Biochemist: The target is a response regulator receiver from Verrucomicrobiota.

Target sequence: MAKILIADDEESVLEVVKRILAVDGHEVIEARDGEEAIRKIRTEKPAVALIDLFMPRKEGLETIMQLRKTCPELKIIAVSGGNPTHGMSFLEMATRLGAHRTMAKPFSMEDLRSTIAELLAEGA

Starting minibinder: MKPLKVSEVENEDYKMKVYYYPRSLYEKLEKIFKELGLGIVSKIDEKTYLALSKDKEEARVIIIIKK

Structure prediction before any mutation:
Amino acid sequence: MAKILIADDEESVLEVVKRILAVDGHEVIEARDGEEAIRKIRTEKPAVALIDLFMPRKEGLETIMQLRKTCPELKIIAVSGGNPTHGMSFLEMATRLGAHRTMAKPFSMEDLRSTIAELLAEGA
Amino acid sequence: MKPLKVSEVENEDYKMKVYYYPRSLYEKLEKIFKELGLGIVSKIDEKTYLALSKDKEEARVIIIIKK
Repeated sequence: MAKILIADDEESVLEVVKRILAVDGHEVIEARDGEEAIRKIRTEKPAVALIDLFMPRKEGLETIMQLRKTCPELKIIAVSGGNPTHGMSFLEMATRLGAHRTMAKPFSMEDLRSTIAELLAEGA
Repeated sequence: MKPLKVSEVENEDYKMKVYYYPRSLYEKLEKIFKELGLGIVSKIDEKTYLALSKDKEEARVIIIIKK
């Protein structure tokens, strides 16, 4: 059981993630953009953050870079709904910038739960 | 073409600059990227990446430099 932040501007995604993580008893903190995410991460100090790369008001890659600088203990899962056709993907760039895991939407319930369990075991 | 705002972030490994534009300019920016042979994330030299992204409200041109 841990505090998990999800940053995504789509309400349906927030709802699905909350339901999935409730199975393992995690407390879920929601943010709708990167600025809100950074603010809530500083106050709530979650163990894991799921950061959507395509949110308004603050770029997702920028958010990841800032979090790696200011919150080095935080485990970051970068999330994207798009699939690039040529060259490097945003998820690949997110990994280079310091995301600990990446996931494409739509989420597999099992993949999300197992990824979070792995990250919590690494950070504990 | 004048951005709505410009932001910067830097850590020990990377420097990033993000140019924010109205969402309505995304398709024009995308056309420019295609004409230059660039994908949505492209390595343009040994240390420099360009990326183009969007959401419901904004388009963004992202420059990332490896230190």

Structural biologist: Every structure and outcome here is a computed prediction, not an assay measurement.

Biochemist: What does K5L/M16Y do to the binder?

Structural biologist: Predicted affinity is far lower than for the starting design, which remains our reference. Originally, K5 on strand 1 hydrogen-bonds to the backbone of target R57, and M16 on strand 2 rests against target L61, E62 and M65. Leucine cannot make that bond, and tyrosine may be too bulky, but the candidate cannot be placed reliably, so the cause is uncertain.

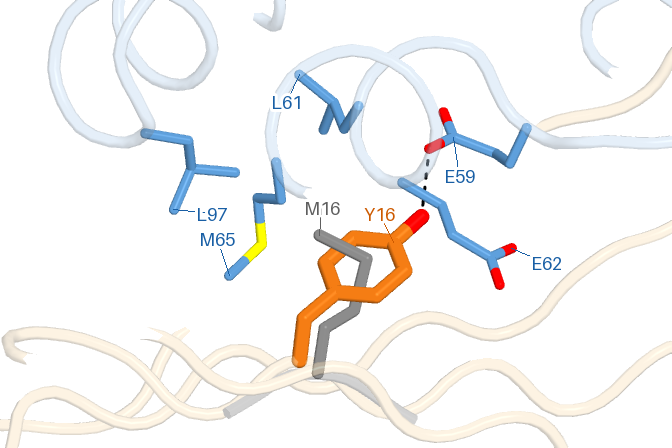
M16Y is shown with target E59, L61, E62, M65 and L97, with the old side chain gray, the new one orange and target residues blue. In every panel, a dashed line is a polar contact in that particular model; only those that persist from model to model count as bonds in the text.

Biochemist: What about L52K, on strand 4?

Structural biologist: Predicted affinity hardly moves. Either side chain only grazes target F90. Binder S53 and R60 gain polar contacts with target E59, while binder I40 leaves target P84. The reference stands.

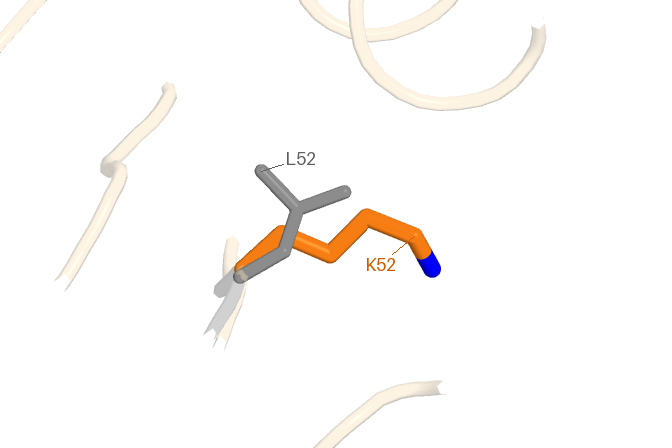
L52K is shown, with no target residue close enough to draw.

Biochemist: And E57D, in the loop before strand 5?

Structural biologist: It performs about the same in silico and is not kept. Aspartate is shorter but still negative, preserving both the contact with target P56 and the salt bridge to target R57.

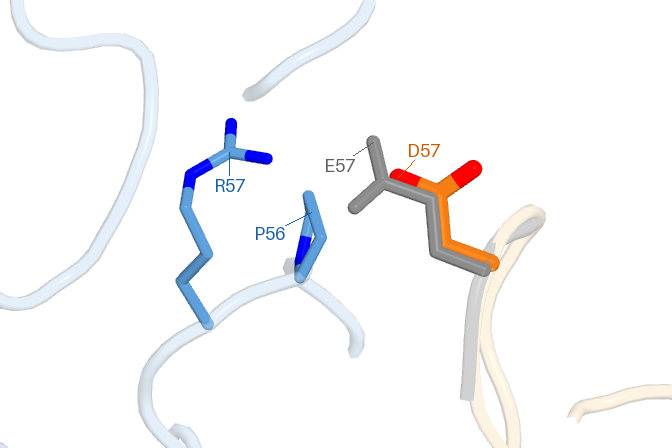
E57D appears beside target P56 and R57.

Biochemist: How does S7T/I40L fare?

Structural biologist: It is expected to enhance affinity and becomes the reference. On strand 1, threonine retains serine's hydroxyl and its hydrogen bond to target E62. Loop residue I40 lies against target P84 and F90, whereas leucine only brushes F90. Binder S53 gains a hydrogen bond and R60 a salt bridge to target E59, while binder I62 loses target F90. Those same bonds appear with L52K to no benefit, so the contacts don't readily explain the gain.

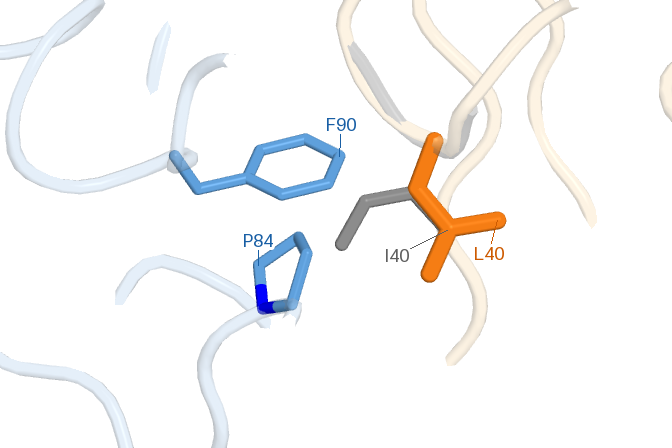
I40L is drawn with target P84 and F90.

Biochemist: What happens with E30L, in the binder's helix?

Structural biologist: Predicted affinity is essentially unchanged, so E30 stays. Neither side chain makes lasting contact with the target, probably why removing the charge matters little.

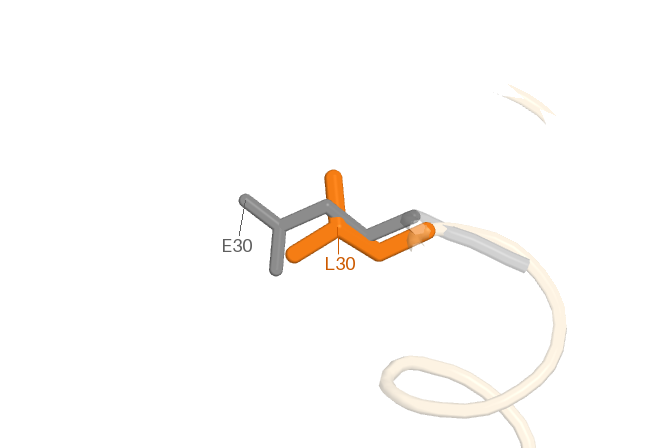
E30L is pictured without target residues, as none lies nearby.

Biochemist: And Y14Q/I64Y, on strands 2 and 5?

Structural biologist: That candidate is expected to be a much weaker binder and is dropped. Binder Y14 spans target M65, R96 and L97, while glutamine reaches only M65. Tyrosine at 64 keeps isoleucine's contacts with target M93 and L97. Nearby, binder Y49 trades target M93 for R96, and binder M16 picks up target L97. Losing a broad ring against these helices could hurt, as could crowding at 64; the pair doesn't separate them.

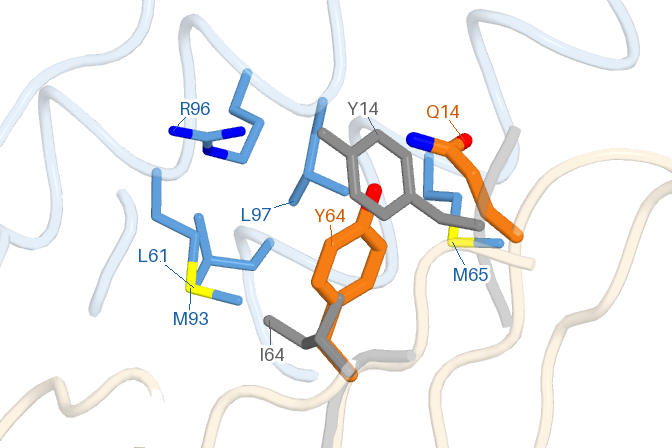
Y14Q/I64Y is shown among target L61, M65, M93, R96 and L97.

Biochemist: What does the loop mutation D55S do?

Structural biologist: It outperforms the reference in silico and replaces it. Serine touches target M55 and P56 just as aspartate does, but binder K56 gains a salt bridge to target D9. Removing a neighboring negative charge may free that lysine to pair. Meanwhile, binder Y20 shifts its packing from target K58 to E59, and binder S53 and R60 lose their polar contacts with that glutamate.

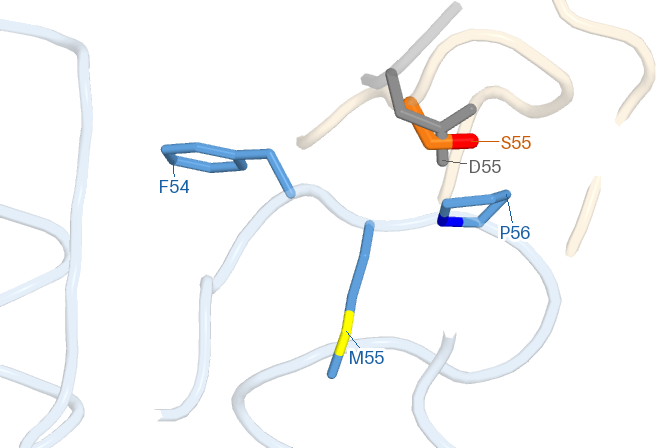
D55S appears with target F54, M55 and P56.

Biochemist: How about M16A/S53T/I62L, across strands 2, 4 and 5?

Structural biologist: Predicted affinity is higher, and all three mutations enter the reference. Alanine at 16 keeps target M65 but gives up L61 and E62. Leucine at 62 adds target L61 to the existing E59 contact, perhaps using space the methionine vacates. Threonine at 53 still sits against target F54 and F90 and adds a hydrogen bond to E59.

Elsewhere, binder N11 bonds to the backbone of target L97, and binder L40 settles against target F90. Binder E10, Y14 and V41 lose contacts with target K69, M65 and S89, respectively. No single mutation can take the credit.

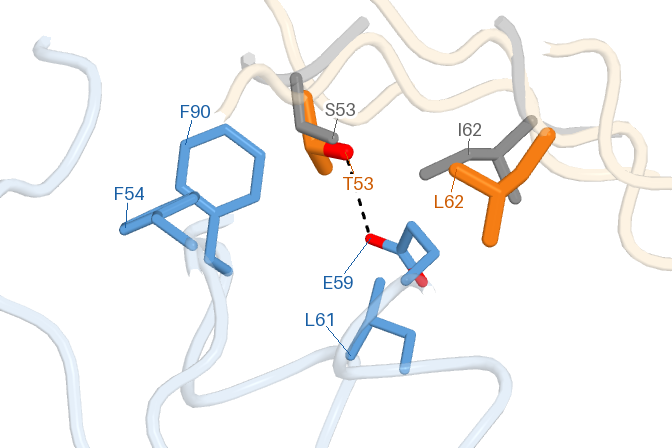
S53T/I62L is drawn with target F54, E59, L61 and F90.

Biochemist: What comes of Y20G/E57K?

Structural biologist: It is expected to reduce affinity sharply, so the reference holds. From strand 2, binder Y20 hydrogen-bonds to target E62 and the backbone of E59; glycine has no side chain to do either. Lysine at 57 loses target P56 and the R57 salt bridge, plausibly through charge repulsion. Binder V18, S55 and E58 also lose packing along that target loop. Either mutation could contribute.

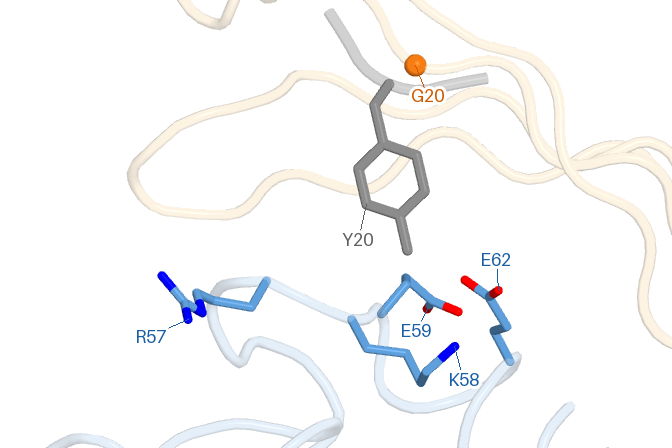
Y20G is shown beside target R57, K58, E59 and E62.

Biochemist: And N11I/T53S/I65T?

Structural biologist: The candidate roughly matches the reference in silico and is not adopted. On strand 1, isoleucine at 11 exchanges the bond to target L97 for packing against target M65 and K69. Serine at 53 preserves threonine's contacts, suggesting either small hydroxyl side chain serves. Position 65 on binder strand 5 has no persistent target contact either way. Binder A51 replaces L40 against target F90.

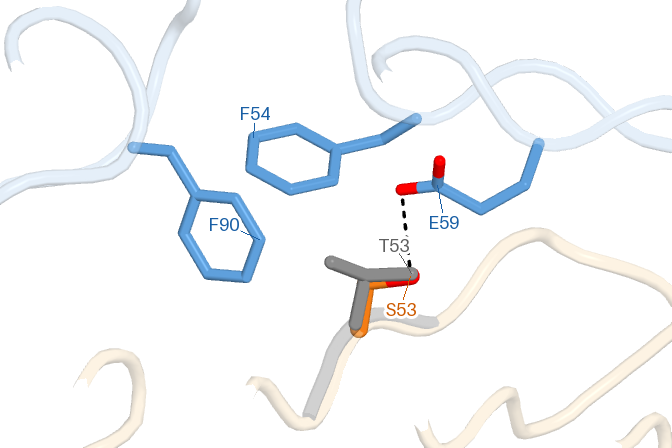
T53S appears with target F54, E59 and F90.

Biochemist: What about K15L, on strand 2?

Structural biologist: Expected affinity is similar, and K15 stays. Both side chains merely skim target M65, so leucine probably buries little extra surface.

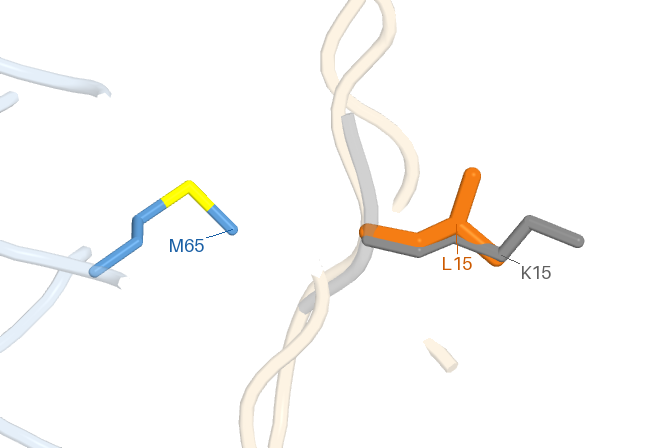
K15L is pictured near target M65.

Biochemist: How does I64V compare?

Structural biologist: It comes out about level in silico, so I64 is retained. Isoleucine nestles against target M93 and L97, while the shorter valine scarcely reaches L97. That packing seems dispensable here.

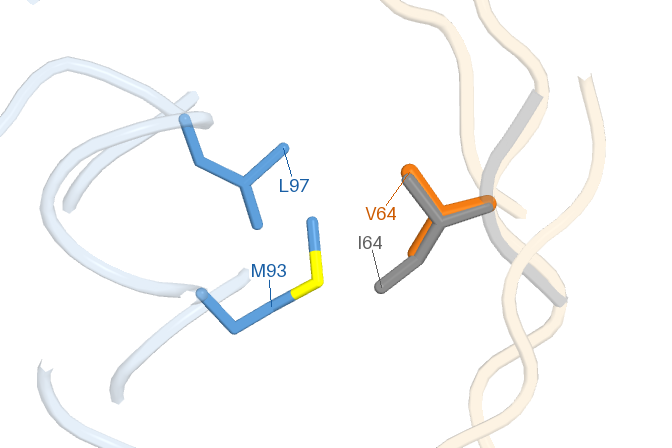
I64V is drawn with target M93 and L97.

Biochemist: And T7S, which restores the starting residue?

Structural biologist: Predicted affinity holds steady, and T7 remains. Both hydroxyls bond to target E62, so threonine's methyl appears unimportant. This hints that I40L matters more in S7T/I40L, although the surrounding design now differs.

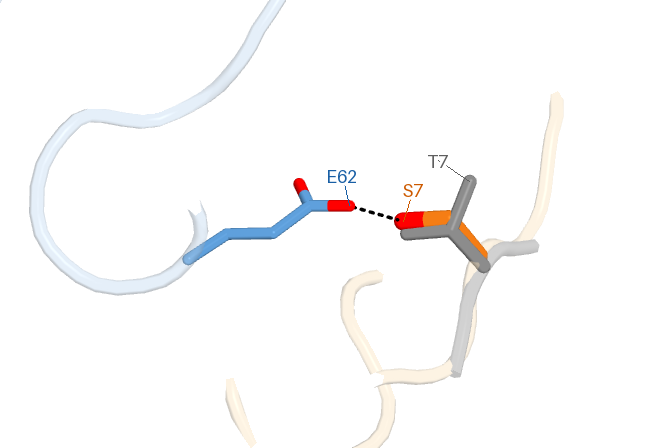
T7S is shown beside target E62.

Biochemist: What does K54I/E57M do?

Structural biologist: It is expected to bind about equally well, and neither mutation is kept. Position 54 on binder strand 4 has only glancing contact with target F54 either way. Methionine at 57 loses the salt bridge but lies against target P56 and R57, while binder K56 adds packing against target D9. Packing may therefore substitute for that charge pair.

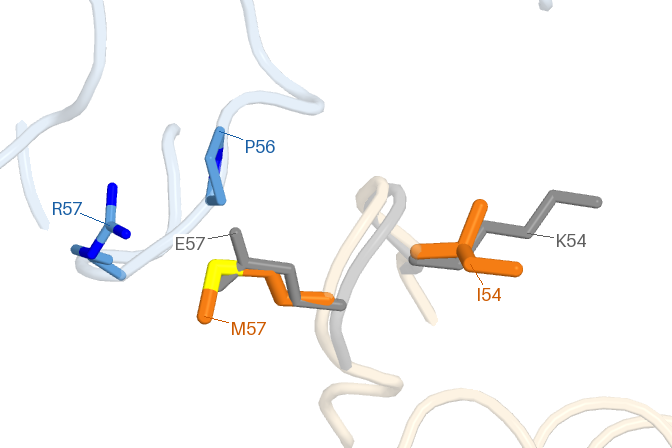
K54I/E57M appears with target P56 and R57.

Biochemist: What happens with N11E?

Structural biologist: It underperforms badly in silico and is set aside. Asparagine donates a hydrogen bond to the backbone of target L97, which charged glutamate cannot do. Yet the candidate with isoleucine here tolerates losing that bond, so the trouble may be placing a charge near hydrophobic target M65 and L97. Without a dependable model of the complex, that remains a guess.

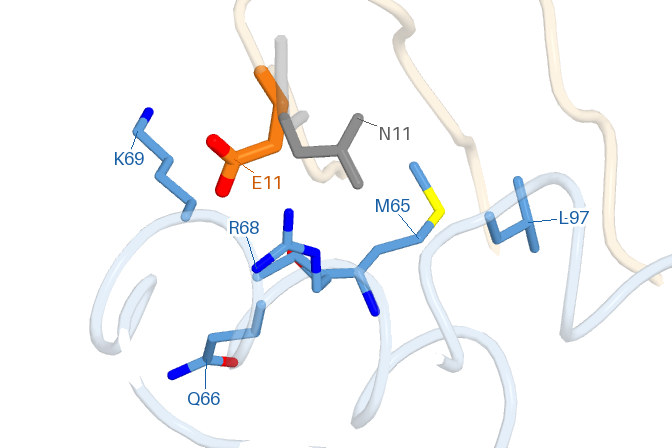
N11E is overlaid on the reference's pose, with target M65, Q66, R68, K69 and L97.

Biochemist: And the loop mutation K56Q?

Structural biologist: There is little change in predicted affinity, and K56 stays. Glutamine gives up the salt bridge and hardly meets target D9. This cautions against attributing the D55S gain to that bridge alone.

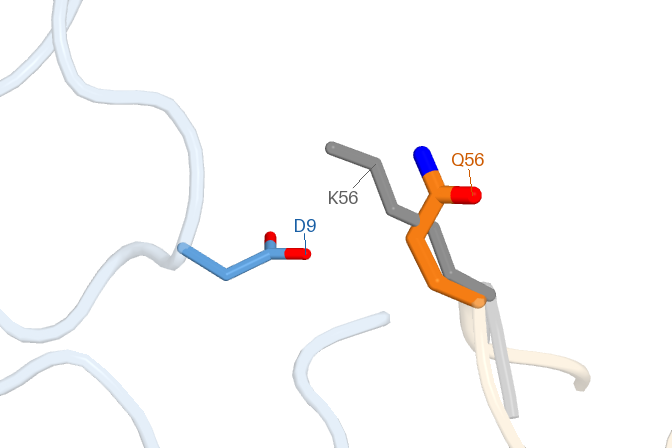
K56Q is pictured with target D9.

Biochemist: How does Y20R/E57L fare?

Structural biologist: Predicted affinity is much lower, leaving the reference in place. Arginine forms a salt bridge with target E62 but lacks tyrosine's bond to the E59 backbone. Leucine at 57 keeps only target P56. Binder K5 loses its bond to target R57, and binder V18 and T53 lose their contacts with target E59. Since position 57 tolerates methionine, losing Y20 is the likelier cause, though no candidate changes it alone.

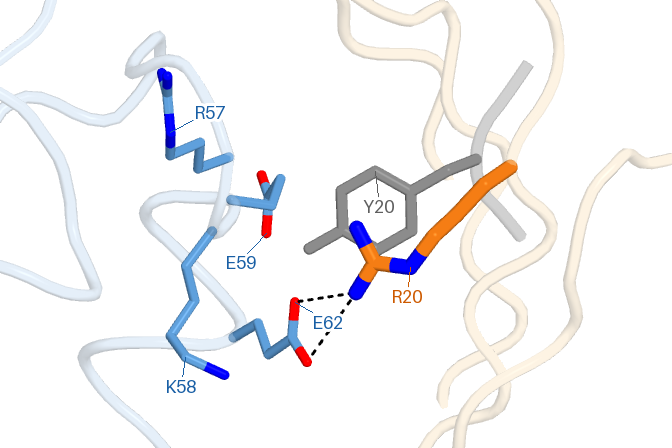
Y20R is drawn with target R57, K58, E59 and E62.

Biochemist: What about K54R?

Structural biologist: It is expected to leave affinity much the same and is not carried forward. Both side chains are positive and only brush target F54, consistent with a peripheral position.

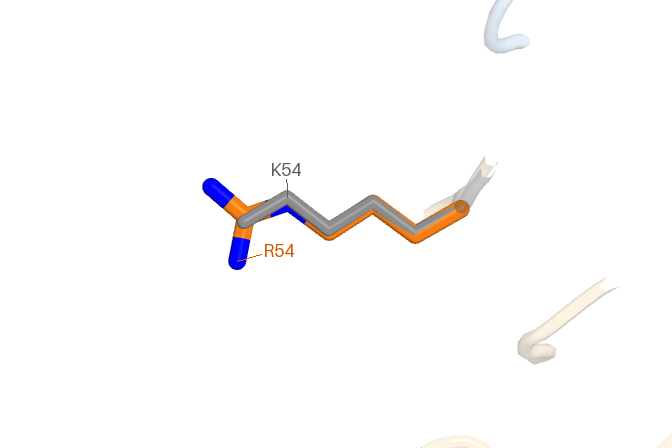
K54R is shown, with no target residue near enough to include.

Biochemist: Which design is best overall?

Structural biologist: The reference carrying S7T/M16A/I40L/S53T/D55S/I62L. It is expected to be a far stronger binder than the starting design, and its interface is predicted with confidence.

Final sequence: MKPLKVTEVENEDYKAKVYYYPRSLYEKLEKIFKELGLGLVSKIDEKTYLALTKSKEEARVLIIIKK

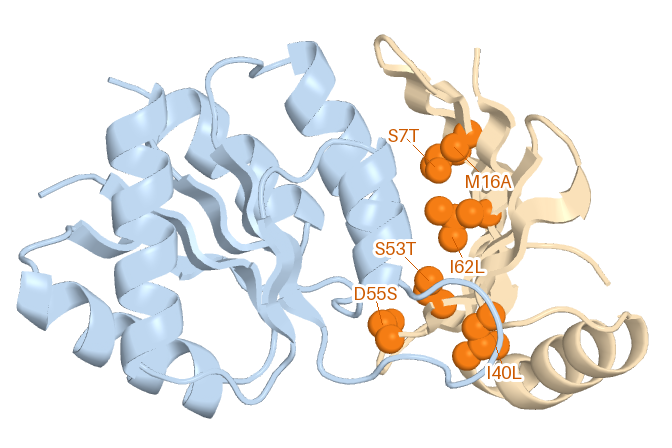
The whole final complex shows the target in pale blue and the binder in pale orange, with side chains that differ from the start as orange spheres.

Biochemist: What does this target want from a binder?

Structural biologist: The predictions favor a sheet that combines hydrogen bonding with hydrophobic packing. Target E59 and E62 are met by binder hydroxyls: tyrosine at 20, and serine or threonine at 7 and 53. Binder K5, E58 and R60 bond to the backbone of the adjoining target loop, where serine is favored over aspartate at binder position 55. Position 57 accepts an acid or methionine.

Along the target's helices, the favored arrangement puts aromatic binder Y14 against target R96 and L97, with small A16 and aliphatic L62 on the binder covering target M65 and L61. Binder L40, V41 and Y49 supply nonpolar surface for target M88, F90 and M93.

The predictions argue against glutamate at binder position 11. With less certainty, because the mutations come in pairs, they also disfavor replacing binder Y20, Y14 or K5, putting tyrosine at 16 or 64, and placing lysine at 57. The substitutions at peripheral binder positions 15, 30, 52, 54 and 65 offer no evident predicted gain.